# Reviewing a nanobody against a Ramlibacter DUF4142 protein

The target was a DUF4142 domain-containing protein from Ramlibacter, possibly one domain of a longer chain. Its site was a helical surface where lysines, glutamines and a glutamate lay among small hydrophobic patches.

Target sequence: MKKLLIPAMLAVALGAAFAADNGSLDKKDREFIEKAAAGGLEEVEAGKLGESKAQNADVKAFASMLSTDHSAANQELQALAQKKGVTVPSTLPKKEQKKVDKLAKAKDFDKNFIHEQGIEDHKHDIKDFQKEAKDGKDPDVKAFAEKSLPVLQKHLARAEEISKEMKGKKG

Starting nanobody (VHH): QVQLVESGGGLVQAEGSLRLSCLVSGDDFRFAVLGWYRQAPGKQREFVARIYANGITDYADSVRGRFTISKDNSKKTLYLQMGSLQPEDTAVYYCRLLNDNEYWGQGTQVTVSS

Predicted structure:
Amino acid sequence: MKKLLIPAMLAVALGAAFAADNGSLDKKDREFIEKAAAGGLEEVEAGKLGESKAQNADVKAFASMLSTDHSAANQELQALAQKKGVTVPSTLPKKEQKKVDKLAKAKDFDKNFIHEQGIEDHKHDIKDFQKEAKDGKDPDVKAFAEKSLPVLQKHLARAEEISKEMKGKKG
Amino acid sequence: QVQLVESGGGLVQAEGSLRLSCLVSGDDFRFAVLGWYRQAPGKQREFVARIYANGITDYADSVRGRFTISKDNSKKTLYLQMGSLQPEDTAVYYCRLLNDNEYWGQGTQVTVSS
């Protein structure tokens, strides 16, 4: 194998060069980053669980979309957190692990997954992200919140569509 | 691929009204965050108003109560109804669409005379 020039390089990341942002972050912005990071890890793990456990093909595809889209958002958020000097978890925290474990044990997995992960969690995230975009103080954190909203809205709309289809078949 | 075209600007006397429109071409309109920004001569571009996919709106403090943002998904058109206009509202007004990417219109001039 050729030297794959490892972009780690650029571990440019050591660009802690923006130390000017350290510690000056408003509490609300910091808490948003921390909460979004923990929630993002949960969404990726829940999505992976849905890929393996869901029986309904639409639910399985939705779970895959969740894991893919939230993984991309998590990478951006980790870079933002590093830039702002905010410590965030790199592995699923205990609270979020308990939610994923509870989901894994759900009696009707597909229905529970769509309702909890697809609809309720996304409604809460949209509300939190909208509030940060409006009321946040740090322009980069506000921009991340705002940019994330189209994806969260798309997820919610798809989950509601699947939920409606599942209820129609019950009929 | 996404294009935004503003219209409806012009010259208006103080306390007057204008309605700006922004026609969007492309399929990203429904879920996008849509907004209006403005830039006065010699100043940085500043936020005016935004509307989210779920219909929630935000306004800059300087325009709250005087301006109303709205959209029509079927026409892929974003609107800004501007009332009680003042000379300090004079600026080029830009339409913005945000999804995975950020798109801007070319702007429409609003001039408020005293």

All structures and binding changes described here were computed predictions, and none was measured. Numbering runs sequentially along each chain, without an antibody scheme. The nanobody ends at residue 114, so every higher number belongs to the target.

In the starting model, Phe31 and Val33 of CDR1 lay along the target stretch from Glu146 to Ala157, while CDR2 reached Gln130 and Lys134. The binder's Arg50 and Arg96 both formed salt bridges with Glu146. Each trial mutated the template, meaning the best design up to that point, and was compared with it.

## Trial 1: Y52M/N99Y

The predicted affinity of Y52M/N99Y came out far ahead of the starting design, and the variant became the template. In CDR2, Met52 kept the tyrosine's contacts with Gln130 and Leu149. In CDR3, Asn99 had only grazed Lys147 and Pro150, whereas Tyr99 rested against Pro150. Binder Asn54 also gained contact with Gln153. Aromatic rings pair well with proline, a plausible benefit, although this trial did not separate the mutations.

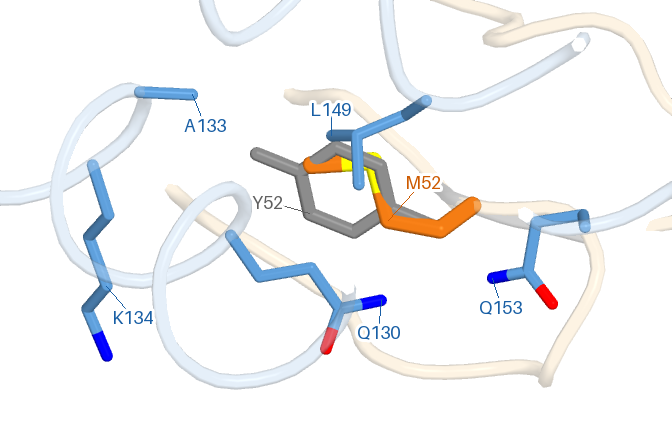
Y52M near target Gln130 and Leu149, with the old side chain gray, the new one orange and target residues blue. Only one of the repeated predictions is pictured each time, with dashes for its possible hydrogen bonds; only those that persist from model to model count as bonds in the text.

## Trial 2: D58E/Y99G

Modelled with the target, D58E/Y99G seemed a far weaker binder and was dropped. Asp58 in CDR2 had lain against Lys134, and Tyr99 against Pro150. The mutations lengthened the acid and removed the ring, but the variant could not be placed reliably, leaving its contacts unknown.

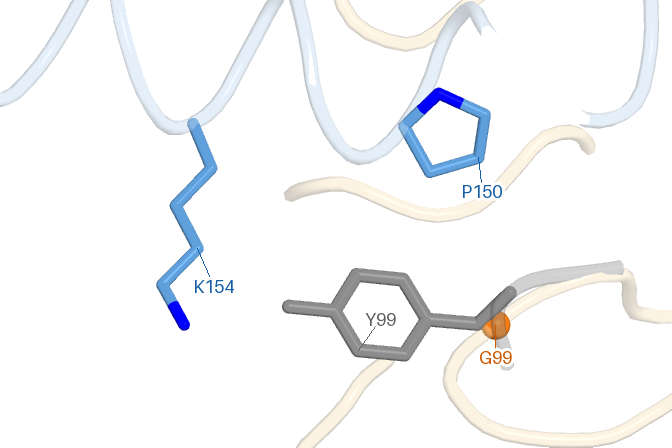
Y99G laid onto the template's pose, beside target Pro150 and Lys154.

## Trial 3: F31D/D58Y

Following F31D/D58Y, the nanobody was expected to bind much less tightly, and the template stayed. No dependable complex emerged. Phe31 had covered Gln153, Lys154 and Ala157, which a small charged aspartate would probably do poorly, while Tyr58 removed a negative charge beside Lys134. Either change could have been responsible.

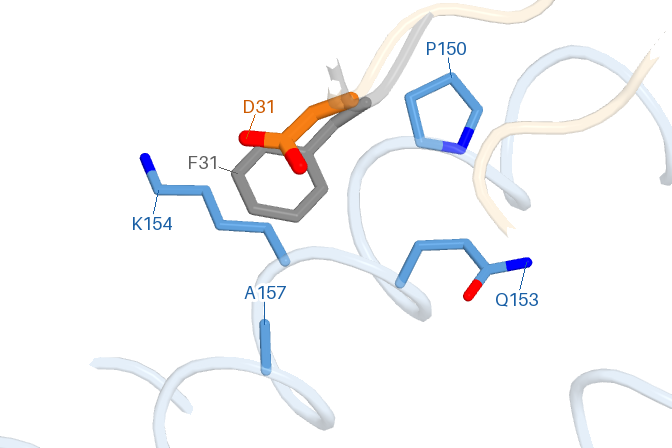
F31D superimposed on the template's pose, with target Gln153, Lys154 and Ala157.

## Trial 4: N54D/I56V

N54D/I56V came out ahead in computed affinity, and both CDR2 mutations were carried forward. Asp54 kept the asparagine's hydrogen bond to Gln130 and its contact with Gln153, and added a hydrogen bond to the latter. Val56 touched Gln130 as isoleucine had. A carboxylate can accept hydrogen bonds from both glutamine amides, which may have helped, though the smaller valine could also have contributed.

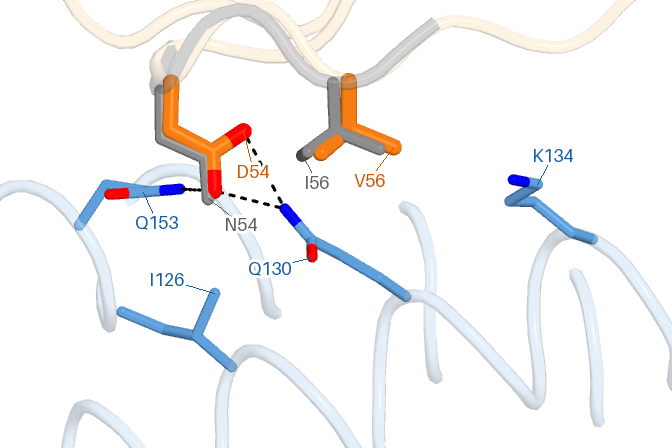
N54D/I56V with target Gln130 and Gln153.

## Trial 5: M52F

The M52F variant appeared a stronger binder in the model and became the template. Phe52 retained the methionine's contacts with Gln130 and Leu149 and also reached Lys134. A flat, rigid ring may fit among these side chains better than a flexible thioether.

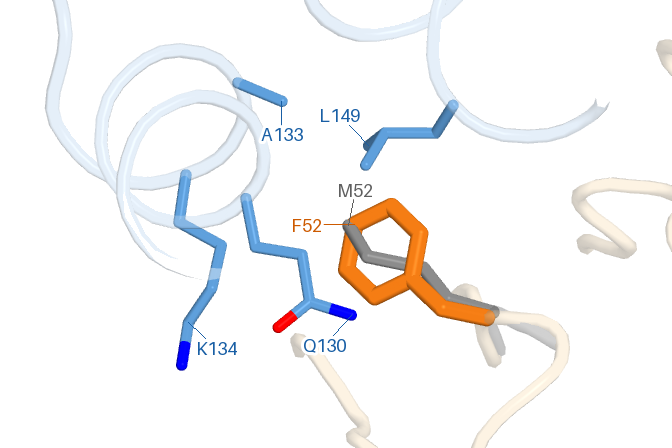
M52F among target Gln130, Lys134 and Leu149.

## Trial 6: D58S/L98R

After D58S/L98R, binding was predicted to be less tight, and neither mutation was kept. Ser58 still met Lys134 but lacked the complementary charge. In CDR3, Leu98 had leaned on Glu146 and Lys147, whereas Arg98 touched only the like-charged lysine. Both changes plausibly worsened the charge match, despite a new contact between binder Phe52 and Ala133.

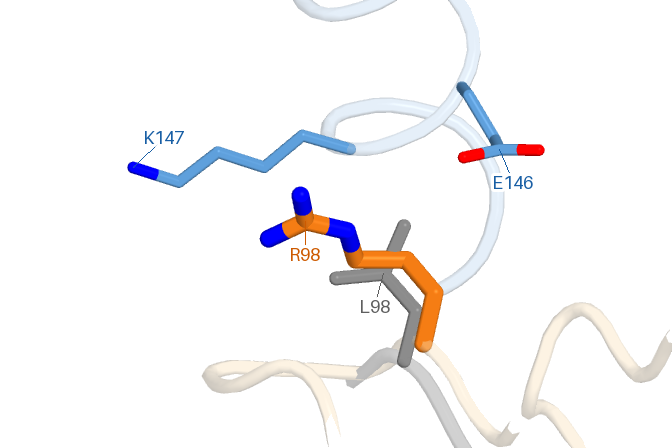
L98R beside target Glu146 and Lys147.

## Trial 7: F52Y

Set against the template, F52Y came out about even in predicted affinity, so Phe52 stayed. Tyr52 contacted Gln130 and Leu149 but not Lys134, and the binder's framework Arg64 came near that lysine's like charge. Neither difference had an evident cost, suggesting that the aromatic ring mattered more than its contact with Lys134.

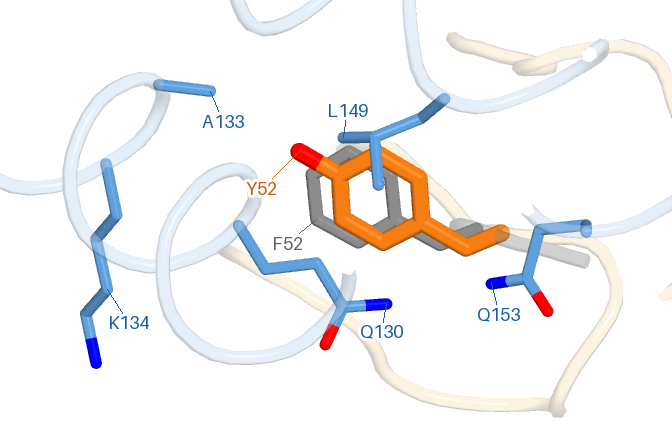
F52Y with target Gln130, Lys134 and Leu149.

## Trial 8: D58R

In the modelled complex, D58R looked a far weaker binder and was rejected. Arg58 still lay against Lys134, now pairing two positive charges. Binder Arg50 lost its hydrogen bond to the Ala133 backbone, and Phe52 lost contact with Lys134. Repulsion was the likely cause, and it may have unsettled the neighboring CDR2 contacts.

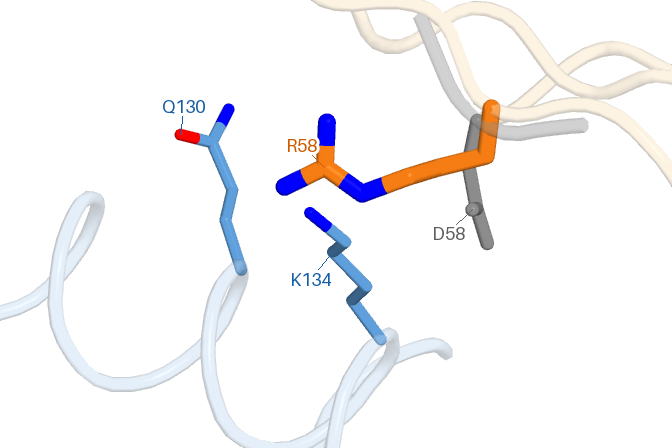
D58R near target Gln130 and Lys134.

## Trial 9: V33Y

With V33Y, the nanobody was expected to hold the target much less tightly, so valine was retained. Val33 had touched Glu146 and Pro150. Tyr33 hydrogen-bonded to Glu146 but left the proline, and binder Asp54 lost its bond to Gln153. The ring was probably too bulky for this position, whatever its new hydrogen bond offered.

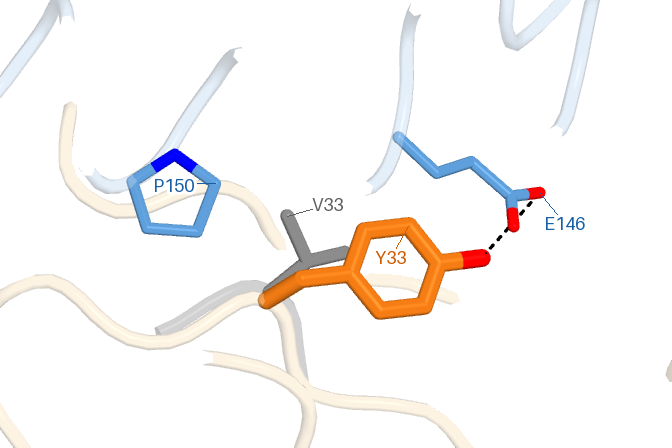
V33Y near target Glu146 and Pro150, with the old binder laid onto the new pose.

## Trial 10: A53T/V56S

The computed affinity of A53T/V56S fell behind, and the pair was discarded. In CDR2, Ala53 had touched only Gln153, while Thr53 hydrogen-bonded to it and also reached Leu149 and Pro150. Ser56 replaced valine's packing against Gln130 with a hydrogen bond. Binder Val33 and Phe52 gained contacts, but Asp54 lost Gln153 altogether. The additions may have displaced a more useful interaction.

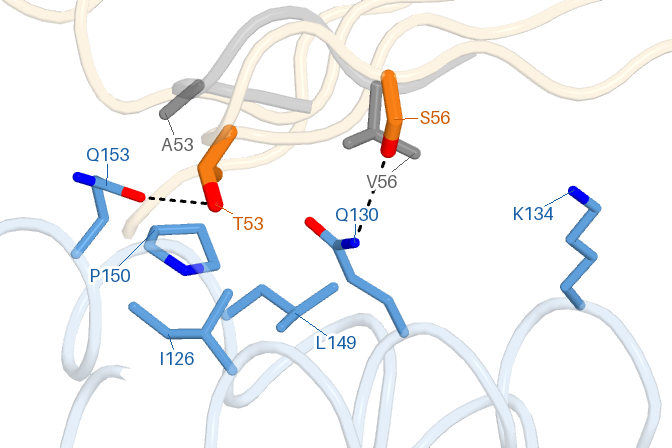
A53T/V56S with target Gln130, Leu149, Pro150 and Gln153.

## Trial 11: R96Y/Y99P

R96Y/Y99P was modelled as a much weaker binder and was not adopted. Replacing Arg96 in CDR3 removed a salt bridge to Glu146, and Tyr96 found no lasting partner. The nanobody took a different pose, with Pro99 against Ile126, whereas Tyr99 had met Pro150. The lost charge, the lost ring or proline's constraint on the loop could each have contributed.

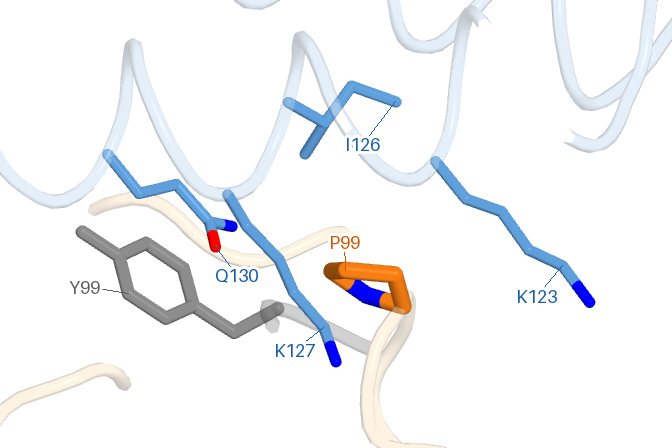
Y99P near target Ile126 and Gln130, with the old binder laid onto the new pose.

## Trial 12: D54E/L98G

Following D54E/L98G, predicted binding was far looser, and the template stood. Glu54 preserved the hydrogen bonds to Gln130 and Gln153 but no longer nestled against the latter. Gly98 gave up leucine's contacts with Glu146 and Lys147 and merely brushed Pro150. Binder Phe52 gained contact with Ala133, while Arg50 lost its bond there. Reduced packing at either mutated position offered a possible explanation.

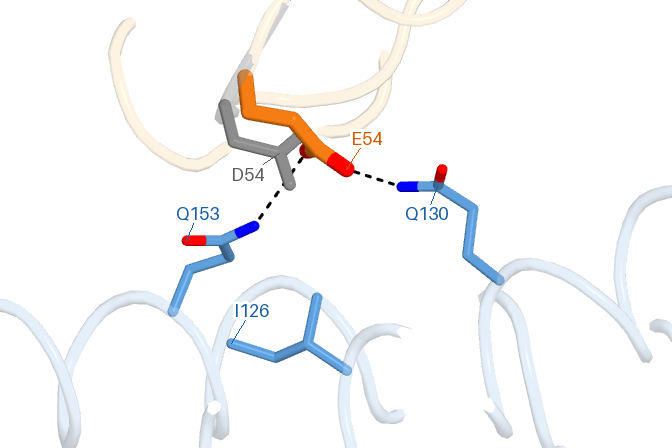
D54E with target Gln130 and Gln153.

## Trial 13: R50S/L98S

R50S/L98S came out far behind in predicted affinity and was set aside. Arg50 in CDR2 had linked Glu146 with the Ala133 backbone, and Leu98 had covered Glu146 and Lys147. Serine offers neither arginine's charge and reach nor leucine's nonpolar surface, but the complex was too uncertain to show the new contacts.

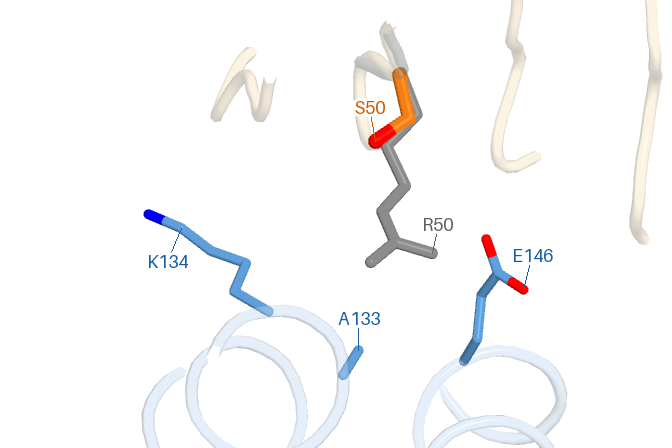
R50S laid onto the template's pose, near target Ala133 and Glu146.

## Trial 14: F31I/V33A

The model made F31I/V33A out to be a far weaker binder, and it was not kept. Both CDR1 side chains stayed hydrophobic but shrank, which presumably thinned the cover that Phe31 and Val33 had given the target from Glu146 to Ala157. No trustworthy binding geometry was found to confirm this.

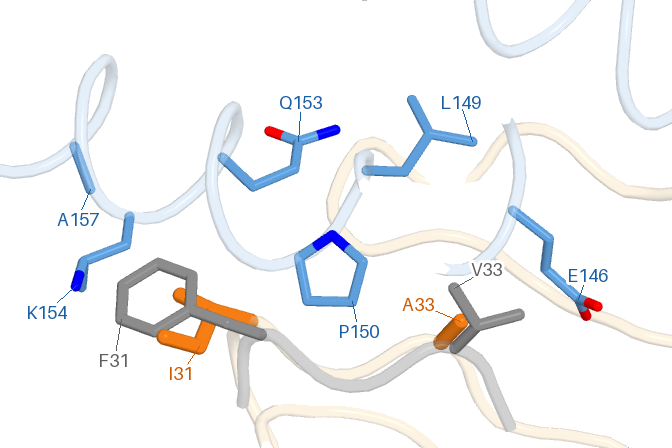
F31I/V33A with target Glu146, Pro150, Gln153, Lys154 and Ala157.

## Trial 15: F31V/A32F

After F31V/A32F, the nanobody was expected to bind far less tightly, leaving the template unchanged. Val31 kept Gln153 but lost Lys154 and Ala157. Ala32 had skimmed Pro150, and Phe32 made no stable target contact, so shifting the ring along CDR1 did not replace the lost packing. Binder Asp54 also parted from Gln153, although Phe52 gained Ala133.

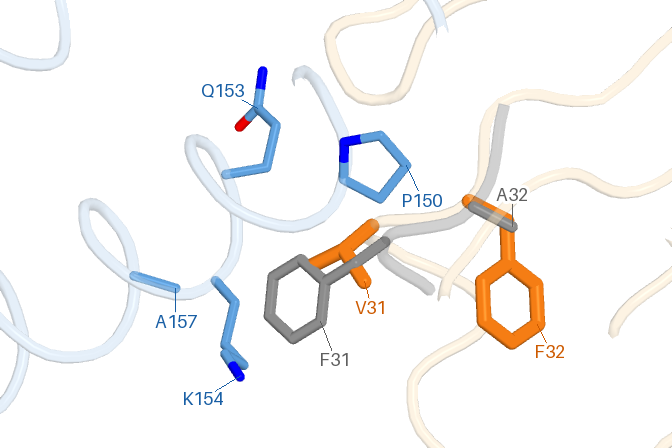
F31V/A32F beside target Pro150, Gln153, Lys154 and Ala157.

## Trial 16: R30H/D58G

The computed affinity of R30H/D58G trailed the template by a wide margin, and both mutations were dropped. Arg30 in CDR1 had made only glancing contact with Ala157, and His30 made none that persisted. Gly58 no longer engaged Lys134. Losing the acid and loosening the backbone may have mattered, but an effect from position 30 could not be excluded.

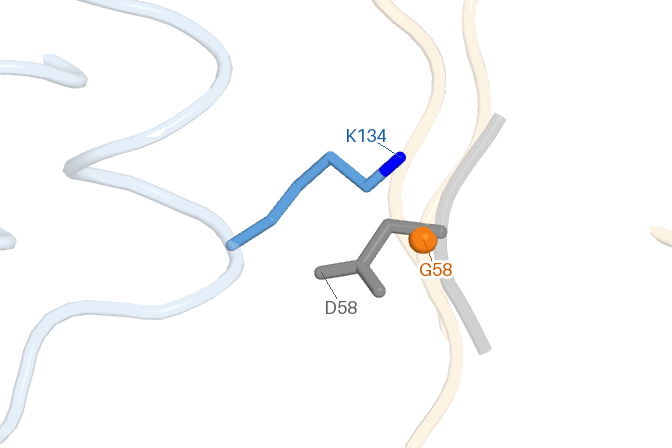
D58G beside target Lys134.

## The final design: Y52F/N54D/I56V/N99Y

The best design was the template from trial 5. It was predicted to bind far more strongly than the starting nanobody, with a confidently modelled interface.

Final sequence: QVQLVESGGGLVQAEGSLRLSCLVSGDDFRFAVLGWYRQAPGKQREFVARIFADGVTDYADSVRGRFTISKDNSKKTLYLQMGSLQPEDTAVYYCRLLYDNEYWGQGTQVTVSS

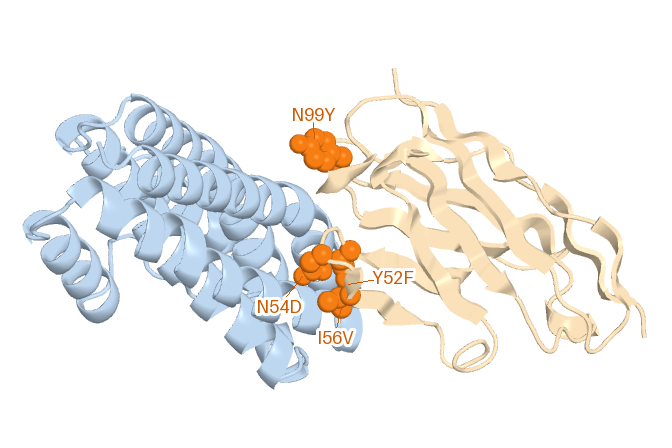
The whole final complex, with the target pale blue, the binder pale orange and the side chains of Y52F/N54D/I56V/N99Y as orange spheres.

## What this target wants from a binder

The predictions favored hydrophobic cover along the target from Glu146 to Ala157. That came from an aromatic Phe31 over Gln153, Lys154 and Ala157, a compact Val33 and a Tyr99 ring at Pro150, and Leu98 against Glu146 and Lys147. At binder position 52, phenylalanine and tyrosine served about equally against Gln130 and Leu149.

They also favored locally matched polar groups: Arg50 and Arg96 at Glu146, Asp54 between Gln130 and Gln153, and Asp58 beside Lys134, with small, nonpolar Ala53 and Val56 nearby. Only positions 33, 52 and 58 were mutated alone, so the other preferences rested on paired mutations and modelled contacts.

The clearest things to avoid were a positive charge at position 58 and a bulky ring at 33. Every variant that replaced Phe31, Asp58, Leu98 or either salt-bridging arginine was also predicted to bind more weakly. New hydrogen bonds did not pay off in variants that lost the link between Asp54 and the target's Gln153.